The target is a 2'-5' RNA ligase family protein from a Candidatus Lambdaproteobacteria bacterium.

Target sequence: MGFAVFIEPEGELRTNILKWKKMIEAKFPNQSYCSHPPHSTLIYVNIKQEEMALVAVGKTLGGFPAFNNKIAEADVFWNDSATGGGHTLYWKIQSNQILFDLQRQVAESLHPFISNNPEPKFVKNVPLLKNSFDRYGFPFIGNHWIPHMTIASLKTCQNDPLIEEFLEQSCEFELDVTEVSCWRVENDQHNCIEKYKLL

Starting binder, a 79-residue miniprotein: MEKKTFILDGKELEVITDEDDDTQIWYDGEQVAFIDYLGGVYIFAEKEIITSIAEHLKKEGLTEIYENLKRNAHKPFNR

This is the structural model for those sequences.
Amino acid sequence: MGFAVFIEPEGELRTNILKWKKMIEAKFPNQSYCSHPPHSTLIYVNIKQEEMALVAVGKTLGGFPAFNNKIAEADVFWNDSATGGGHTLYWKIQSNQILFDLQRQVAESLHPFISNNPEPKFVKNVPLLKNSFDRYGFPFIGNHWIPHMTIASLKTCQNDPLIEEFLEQSCEFELDVTEVSCWRVENDQHNCIEKYKLL
Amino acid sequence: MEKKTFILDGKELEVITDEDDDTQIWYDGEQVAFIDYLGGVYIFAEKEIITSIAEHLKKEGLTEIYENLKRNAHKPFNR
């Protein structure tokens, strides 16, 4: 079953992510991710024994200190295979060791429960991503992870004025990492099943 | 499967296009980039290295690869 672990933005950051999602939806209806609540994915993996996985994650997070971060820049995953080649607009979260340690510890806590994760095609010939996928069931763990908050994925041309506008807008926002949420993902439905406060 | 080999700054540069039209770029024995058949790009080296590789490949007539690398050179994975 699908299991996702998210950081969720609050305050001004959340408000402005939603503002962009609404603006995009008004101009390009039904674009991928526009209807999704704002979040950053620490890990998304199929697991077994959900109740035990939650206990393991909760123990890890209960000892992890809360920290401050920020949005570093706006960027695009051009031709994103996850959306069939759309241009995925995102705000990059400032990389720091504490954030990578959080992801790693969550991924390690889930390791005993990883089950039935089909290998994405793009992973086959990318040793760095394949090593992470084989170990954790998710390819973007560690130094090759780009921490980010997705706005939307647009099926439009690369020089669309909306994309240019997004890249030019200021995105200087604080991100306080004080809580991590766990979600069950089934049949394209995301249900929050637990939230853990950091120390 | 197609493989093109070049020398850049005294080191081997390889461009491998497989039967699925995915492209692997290797420099000095390390994978520095991957471009999937949809044009999604993954960068594994610093901007300066990727930029140098991209410019070299442009001179060799690999213009689409040049454009893909140039557009994404600023966002390597953390190493």

The site has two neighbouring regions. In one, the binder's sheet and adjoining loops meet a helix-and-loop stretch of the target from Lys121 to Leu129, together with Phe140. In the other, the binder's second helix and C-terminal tail lie along the target's Asp75 to Trp78 and the loop around His144. All structures and binding effects described here are computed, and none has been measured. Each design is compared with the template, the best binder so far, which at first is the starting sequence.

## Design 1: F77S

Phe77, in the binder's tail, rests against the target's Asn143, His144 and Ile146. Its replacement with serine is predicted to be tolerated, and the template is unchanged. Ser77 only grazes Asn143 and Ile146, so the ring's contacts appear to contribute little.

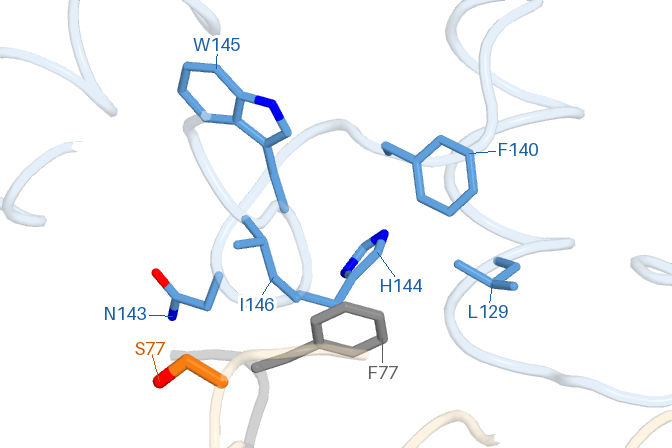
F77S near the target's Asn143, His144 and Ile146, with the old side chain gray, the new one orange and target residues blue. In every panel, a dashed line is a polar contact in that particular model; the discussion ignores those that don't recur across predictions.

## Design 2: K75Y + N78T

The binder's Lys75 forms a salt bridge with the target's Asp75 and a hydrogen bond to the Val76 backbone, while its Asn78 bonds to the target's Ser95 and Asn143 and touches Phe100. Predicted binding is weaker, and the pair is discarded. The complex cannot be placed reliably, so the new contacts are unknown and neither mutation can be singled out.

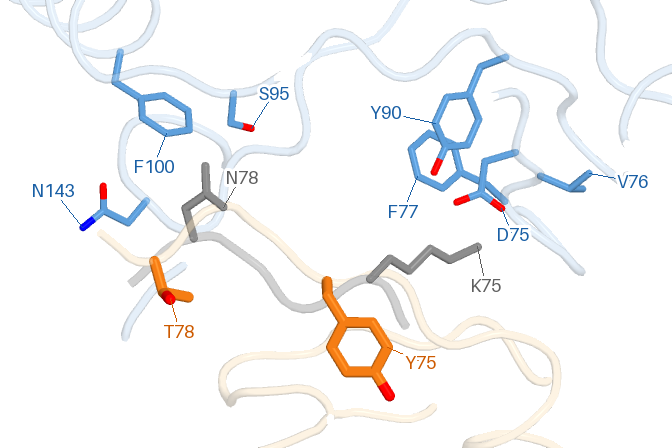
K75Y + N78T with the target's Asp75, Val76, Ser95, Phe100 and Asn143.

## Design 3: Q31Y

Gln31, on the binder's fourth strand, hydrogen-bonds to the backbone of the target's Asn125 and touches Val126. The tyrosine variant ranks higher and becomes the template. Tyr31 lies against both residues without that bond. Nearby, the binder's Trp26 replaces Gln24 against Asn125, Asp18 gains a salt bridge to the target's Lys121, and Phe34 trades Val126 for Lys121. The benefit may come from this resettling of the sheet more than from the ring itself.

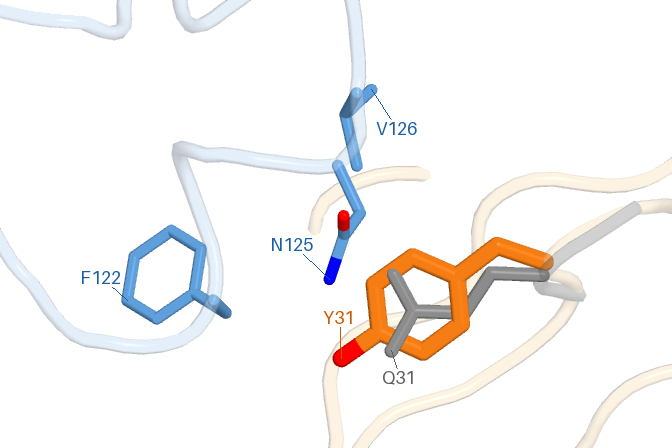
Q31Y beside the target's Asn125 and Val126, with the old binder laid onto the new pose.

## Design 4: W26S + K75F

Trp26, on the binder's third strand, leans on the target's Asn125, and Lys75 bonds to the target's Asp75 and Val76. The combination is predicted to be severely damaging and is dropped. Ser26 makes no lasting contact, and Phe75 touches Asp75 but cannot form lysine's polar bonds. Either loss could be responsible.

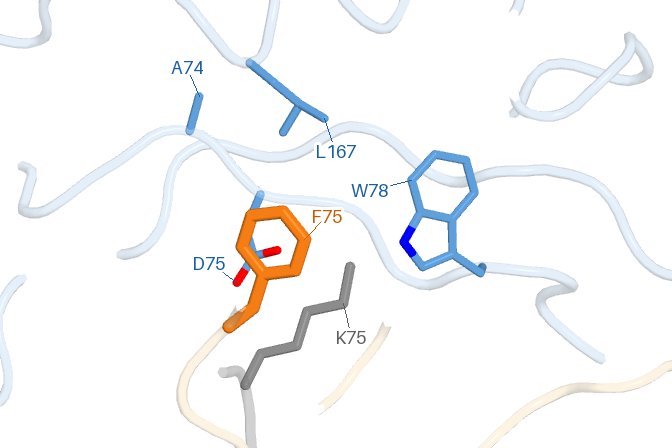
K75F near the target's Asp75 and Trp78, with the old binder laid onto the new pose.

## Design 5: K75F

Here the binder's Lys75, with its bonds to the target's Asp75 and Val76, is replaced alone. The design ranks far lower, so the template stands. Phe75 finds no stable partner, the pose shifts, and the binder's Asp18 and Asp22 lose their salt bridges to Lys121. This mutation is enough to explain the previous result, probably because a nonpolar ring cannot satisfy the oxygens that lysine engages.

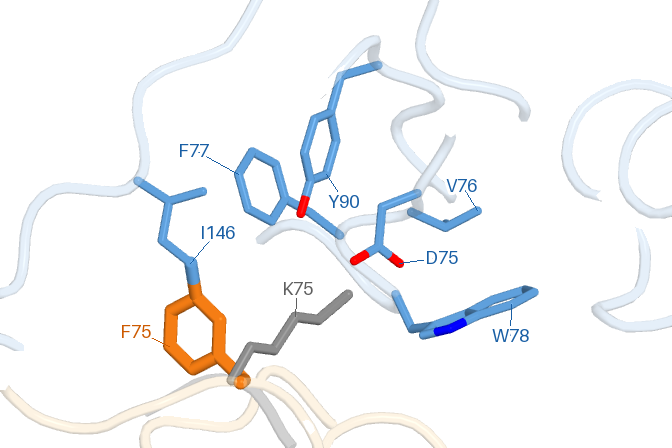
K75F with the target's Asp75, Val76 and Tyr90.

## Design 6: F34H + F44Y

The binder's Phe34, on strand four, contacts the target's Lys121 and Phe122, and its loop residue Phe44 sits against Phe122, Val126 and Leu129. Predicted binding is much weaker, and both phenylalanines stay. His34 loses touch with the target, Tyr44 keeps only Val126, and the binder's Tyr42 leaves Phe140. Both mutations bring polar groups to a largely hydrophobic patch, a plausible cost, though their shares cannot be separated.

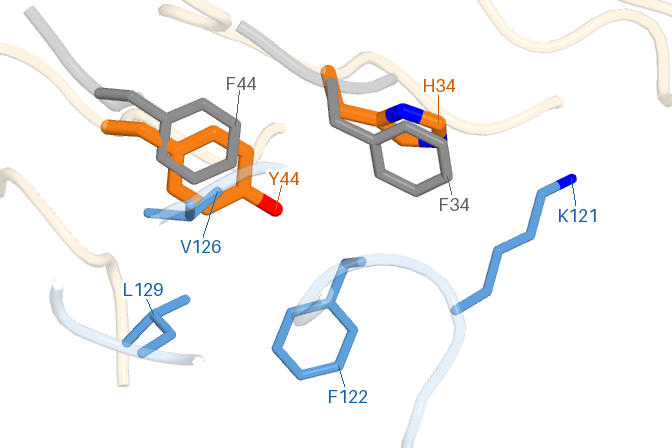
F34H + F44Y facing the target's Lys121, Phe122, Val126 and Leu129.

## Design 7: F77I

In the current template, the binder's Phe77 touches the target's Leu129, Phe140 and His144. Isoleucine leaves the ranking essentially unchanged and is not adopted. Ile77 retains only His144 and the pose shifts, with some contacts gained and others lost along the sheet. As with serine, the ring seems dispensable.

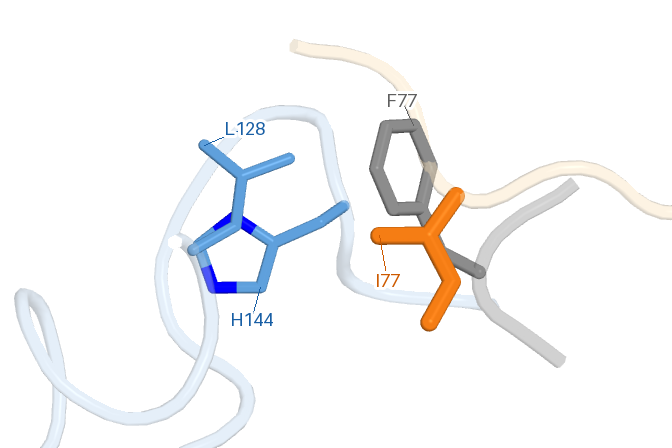
F77I near the target's Leu128 and His144, with the old binder laid onto the new pose.

## Design 8: K75M + P76Q

The binder's Lys75 bonds to the target's Asp75 and Val76, whereas the adjacent Pro76 merely brushes Ile146. This design ranks lower and is set aside. Neither new residue holds a contact. Methionine has roughly lysine's reach but cannot donate a hydrogen bond from its side chain, and removing proline may also loosen the tail.

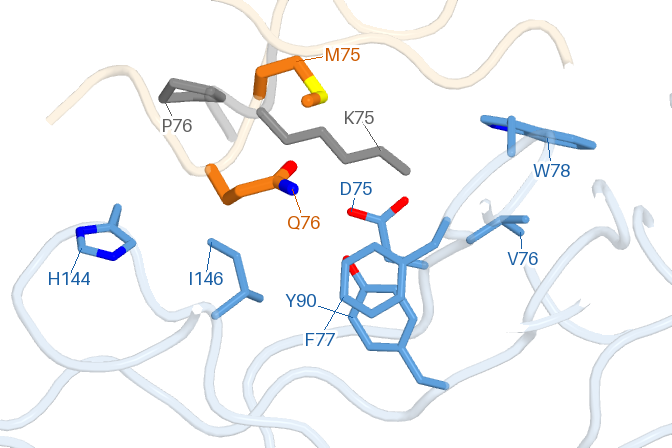
K75M + P76Q with the target's Asp75, Val76 and Ile146.

## Design 9: Y42A + F44H

Tyr42, on the binder's fifth strand, lies against the target's Phe122 and Phe140, and Phe44 meets Phe122, Val126 and Leu129. The mutations are predicted to be highly damaging and are not kept. No dependable binding geometry emerges. Removing one ring and making the other polar probably undermines the hydrophobic packing around Phe122, although neither is tested alone.

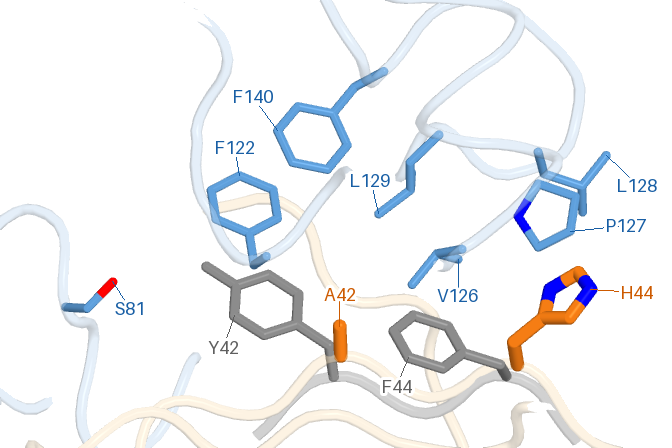
Y42A + F44H by the target's Phe122, Val126, Leu129 and Phe140.

## Design 10: K75E + F77M

The binder's Lys75 pairs with the target's Asp75 and the Val76 backbone, and its Phe77 touches Leu129, Phe140 and His144. Predicted binding is far weaker, leaving the template as it is. Glu75 makes no persistent contact, while Met77 meets the target's own Phe77. Since position 77 accepts other substitutions, the likelier cause is glutamate, which donates no side-chain hydrogen bond and would repel Asp75.

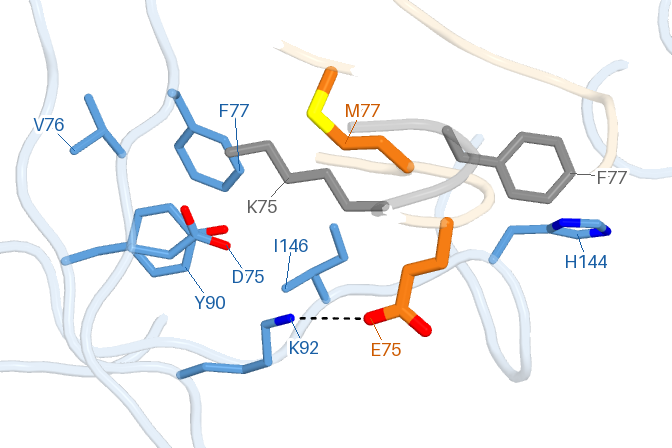
K75E + F77M with the target's Asp75, Val76, Phe77 and His144.

## Design 11: Q24E + Y31A

Gln24, on the binder's third strand, has no regular partner in this template, and Tyr31 covers the target's Asn125 and Val126. The pair is predicted to be advantageous and forms the new template. Glu24 hydrogen-bonds to Asn125, which Ala31 still touches. Position 31 evidently needs no ring, but this comparison does not show which mutation brings the gain.

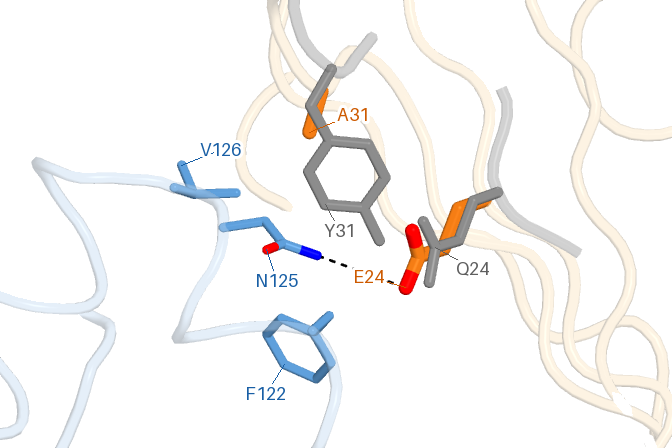
Q24E + Y31A beside the target's Asn125 and Val126.

## Design 12: T23I

Thr23, also on the binder's third strand, does not engage the target. Isoleucine is predicted to be neutral and is not carried forward. Ile23 likewise stays out of the interface, which probably explains the result. Elsewhere, the binder's Glu24 gains a salt bridge to Lys124 and its Asp36 a hydrogen bond to Ser81, without evident benefit.

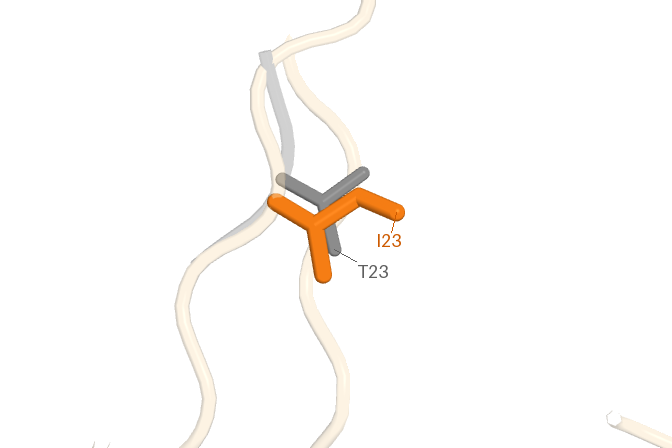
T23I, with no target residue close enough to be drawn.

## Design 13: E24Q

The binder's Glu24 hydrogen-bonds to the target's Asn125. Restoring glutamine gives about the same ranking, and the template keeps glutamate. Gln24 makes only glancing contact with Asn125, so the bond appears to be worth little. This points to Y31A as the main source of the gain in design 11. The contacts do not show why alanine is preferred.

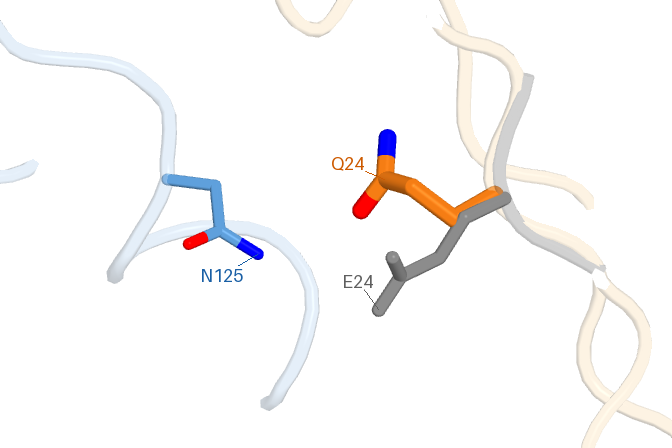
E24Q next to the target's Asn125.

## Design 14: R79L

The binder's terminal Arg79 lies against the target's Phe77 and Phe140, forms a salt bridge with Asp80, and bonds backbone to backbone with Ile146. Leucine is predicted to be tolerated, though it is not retained. Leu79 holds none of these contacts. A chain end is often mobile, so its interactions may count for less than a single structure suggests.

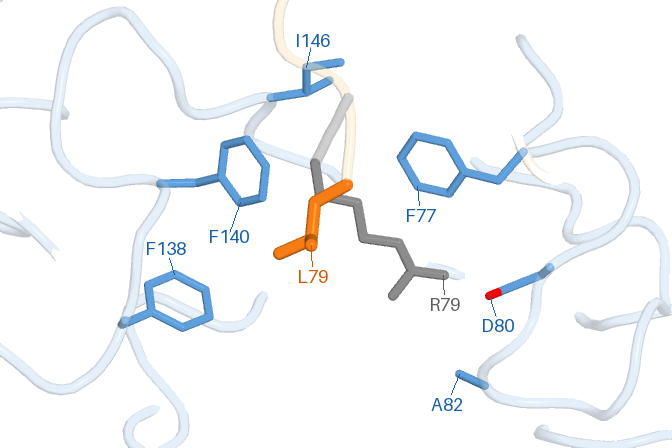
R79L with the target's Phe77, Asp80, Phe140 and Ile146.

## Design 15: Y42F

The binder's Tyr42 now rests on the target's Phe122. Without its hydroxyl, predicted binding is about equal, and tyrosine stays. Phe42 contacts both Phe122 and Phe140, suggesting that the ring does the work at this position.

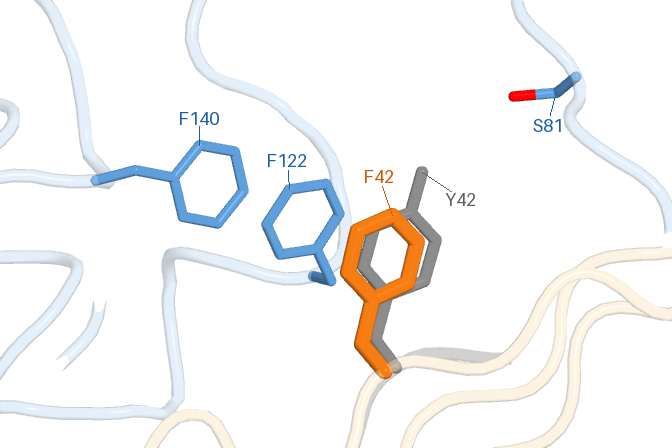
Y42F against the target's Phe122 and Phe140.

## Design 16: W26F

The binder's Trp26 sits against the target's Asn125. With phenylalanine, predicted binding is stronger, and this design becomes the template. Phe26 touches the same residue, so the contacts do not explain the gain. The smaller ring may simply fit more comfortably beside this loop.

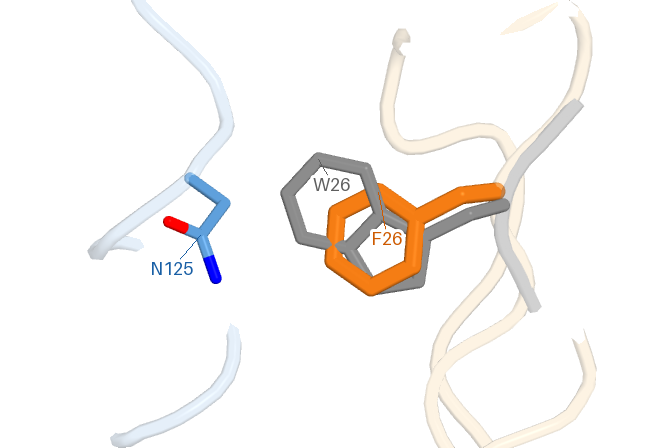
W26F beside the target's Asn125.

## Design 17: K75Q

The binder's Lys75 still bridges to the target's Asp75 and bonds to the Val76 backbone. The glutamine variant ranks about level with the template, which keeps lysine. Gln75 gives up the salt bridge but preserves the Val76 bond, adds another to the target's Tyr90, and touches the target's Phe77. Hydrogen-bond donation, more than positive charge, therefore seems to matter: the phenylalanine, methionine and glutamate variants all lose the Val76 bond.

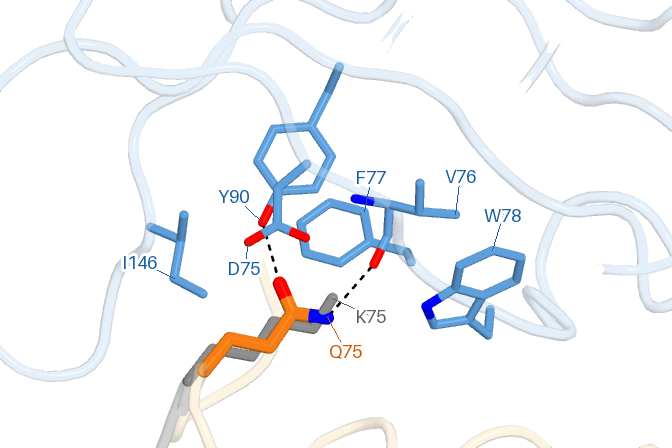
K75Q with the target's Asp75, Val76, Phe77 and Tyr90.

## Design 18: D22Q + R71W

Asp22, on the binder's third strand, forms a salt bridge with the target's Lys121. Arg71, in its second helix, lies along the target's Trp78 and hydrogen-bonds to Gln158. Together the mutations are predicted to be very damaging, and they are discarded. Gln22 scarcely reaches Lys121, and Trp71 keeps Trp78 but loses Gln158. Each removes a polar interaction, and either or both may account for the decline.

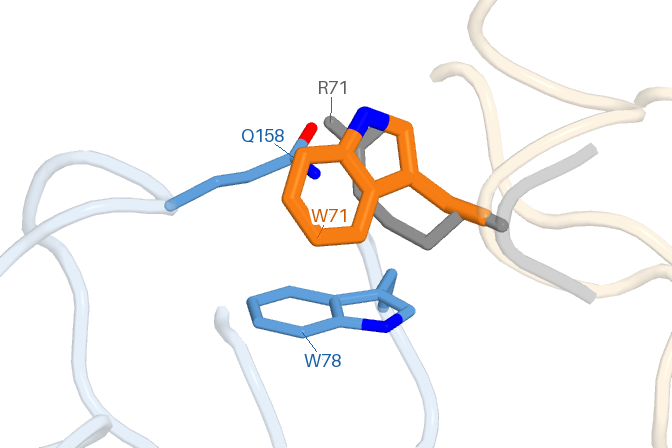
R71W near the target's Trp78 and Gln158.

## What the target wants from a binder

The best binder is design 16, which carries Q24E + W26F + Q31A relative to the start. It ranks far higher than the starting sequence, and its interface is predicted with confidence.

Final sequence: MEKKTFILDGKELEVITDEDDDTEIFYDGEAVAFIDYLGGVYIFAEKEIITSIAEHLKKEGLTEIYENLKRNAHKPFNR

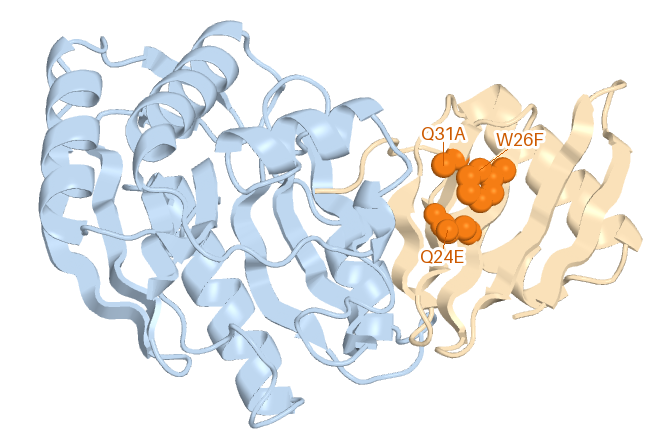
The final complex, with the target pale blue, the binder pale orange and the side chains that differ from the start as orange spheres.

The predictions favor aromatic rings at binder positions 34, 42 and 44, covering the hydrophobic patch around the target's Phe122, Val126, Leu129 and Phe140. Tyrosine and phenylalanine serve equally at 42. Paired mutations that shrink these side chains or make them more polar rank far lower.

At binder position 75, they favor a long, flexible hydrogen-bond donor, lysine or glutamine, that reaches the target's Val76 backbone. Aromatic, nonpolar and acidic residues are best avoided there. The binder's Asp22, which joins Asp18 and Asp20 around the target's Lys121, and its Arg71, against Trp78 and Gln158, are also worth keeping, although they are tested only together.

Beside the target's Asn125, the predictions prefer modest bulk, with phenylalanine over tryptophan at binder position 26 and alanine at 31. Binder positions 23, 24, 77 and 79 accept the single substitutions tried, even where modelled contacts are lost, and appear to offer the most freedom.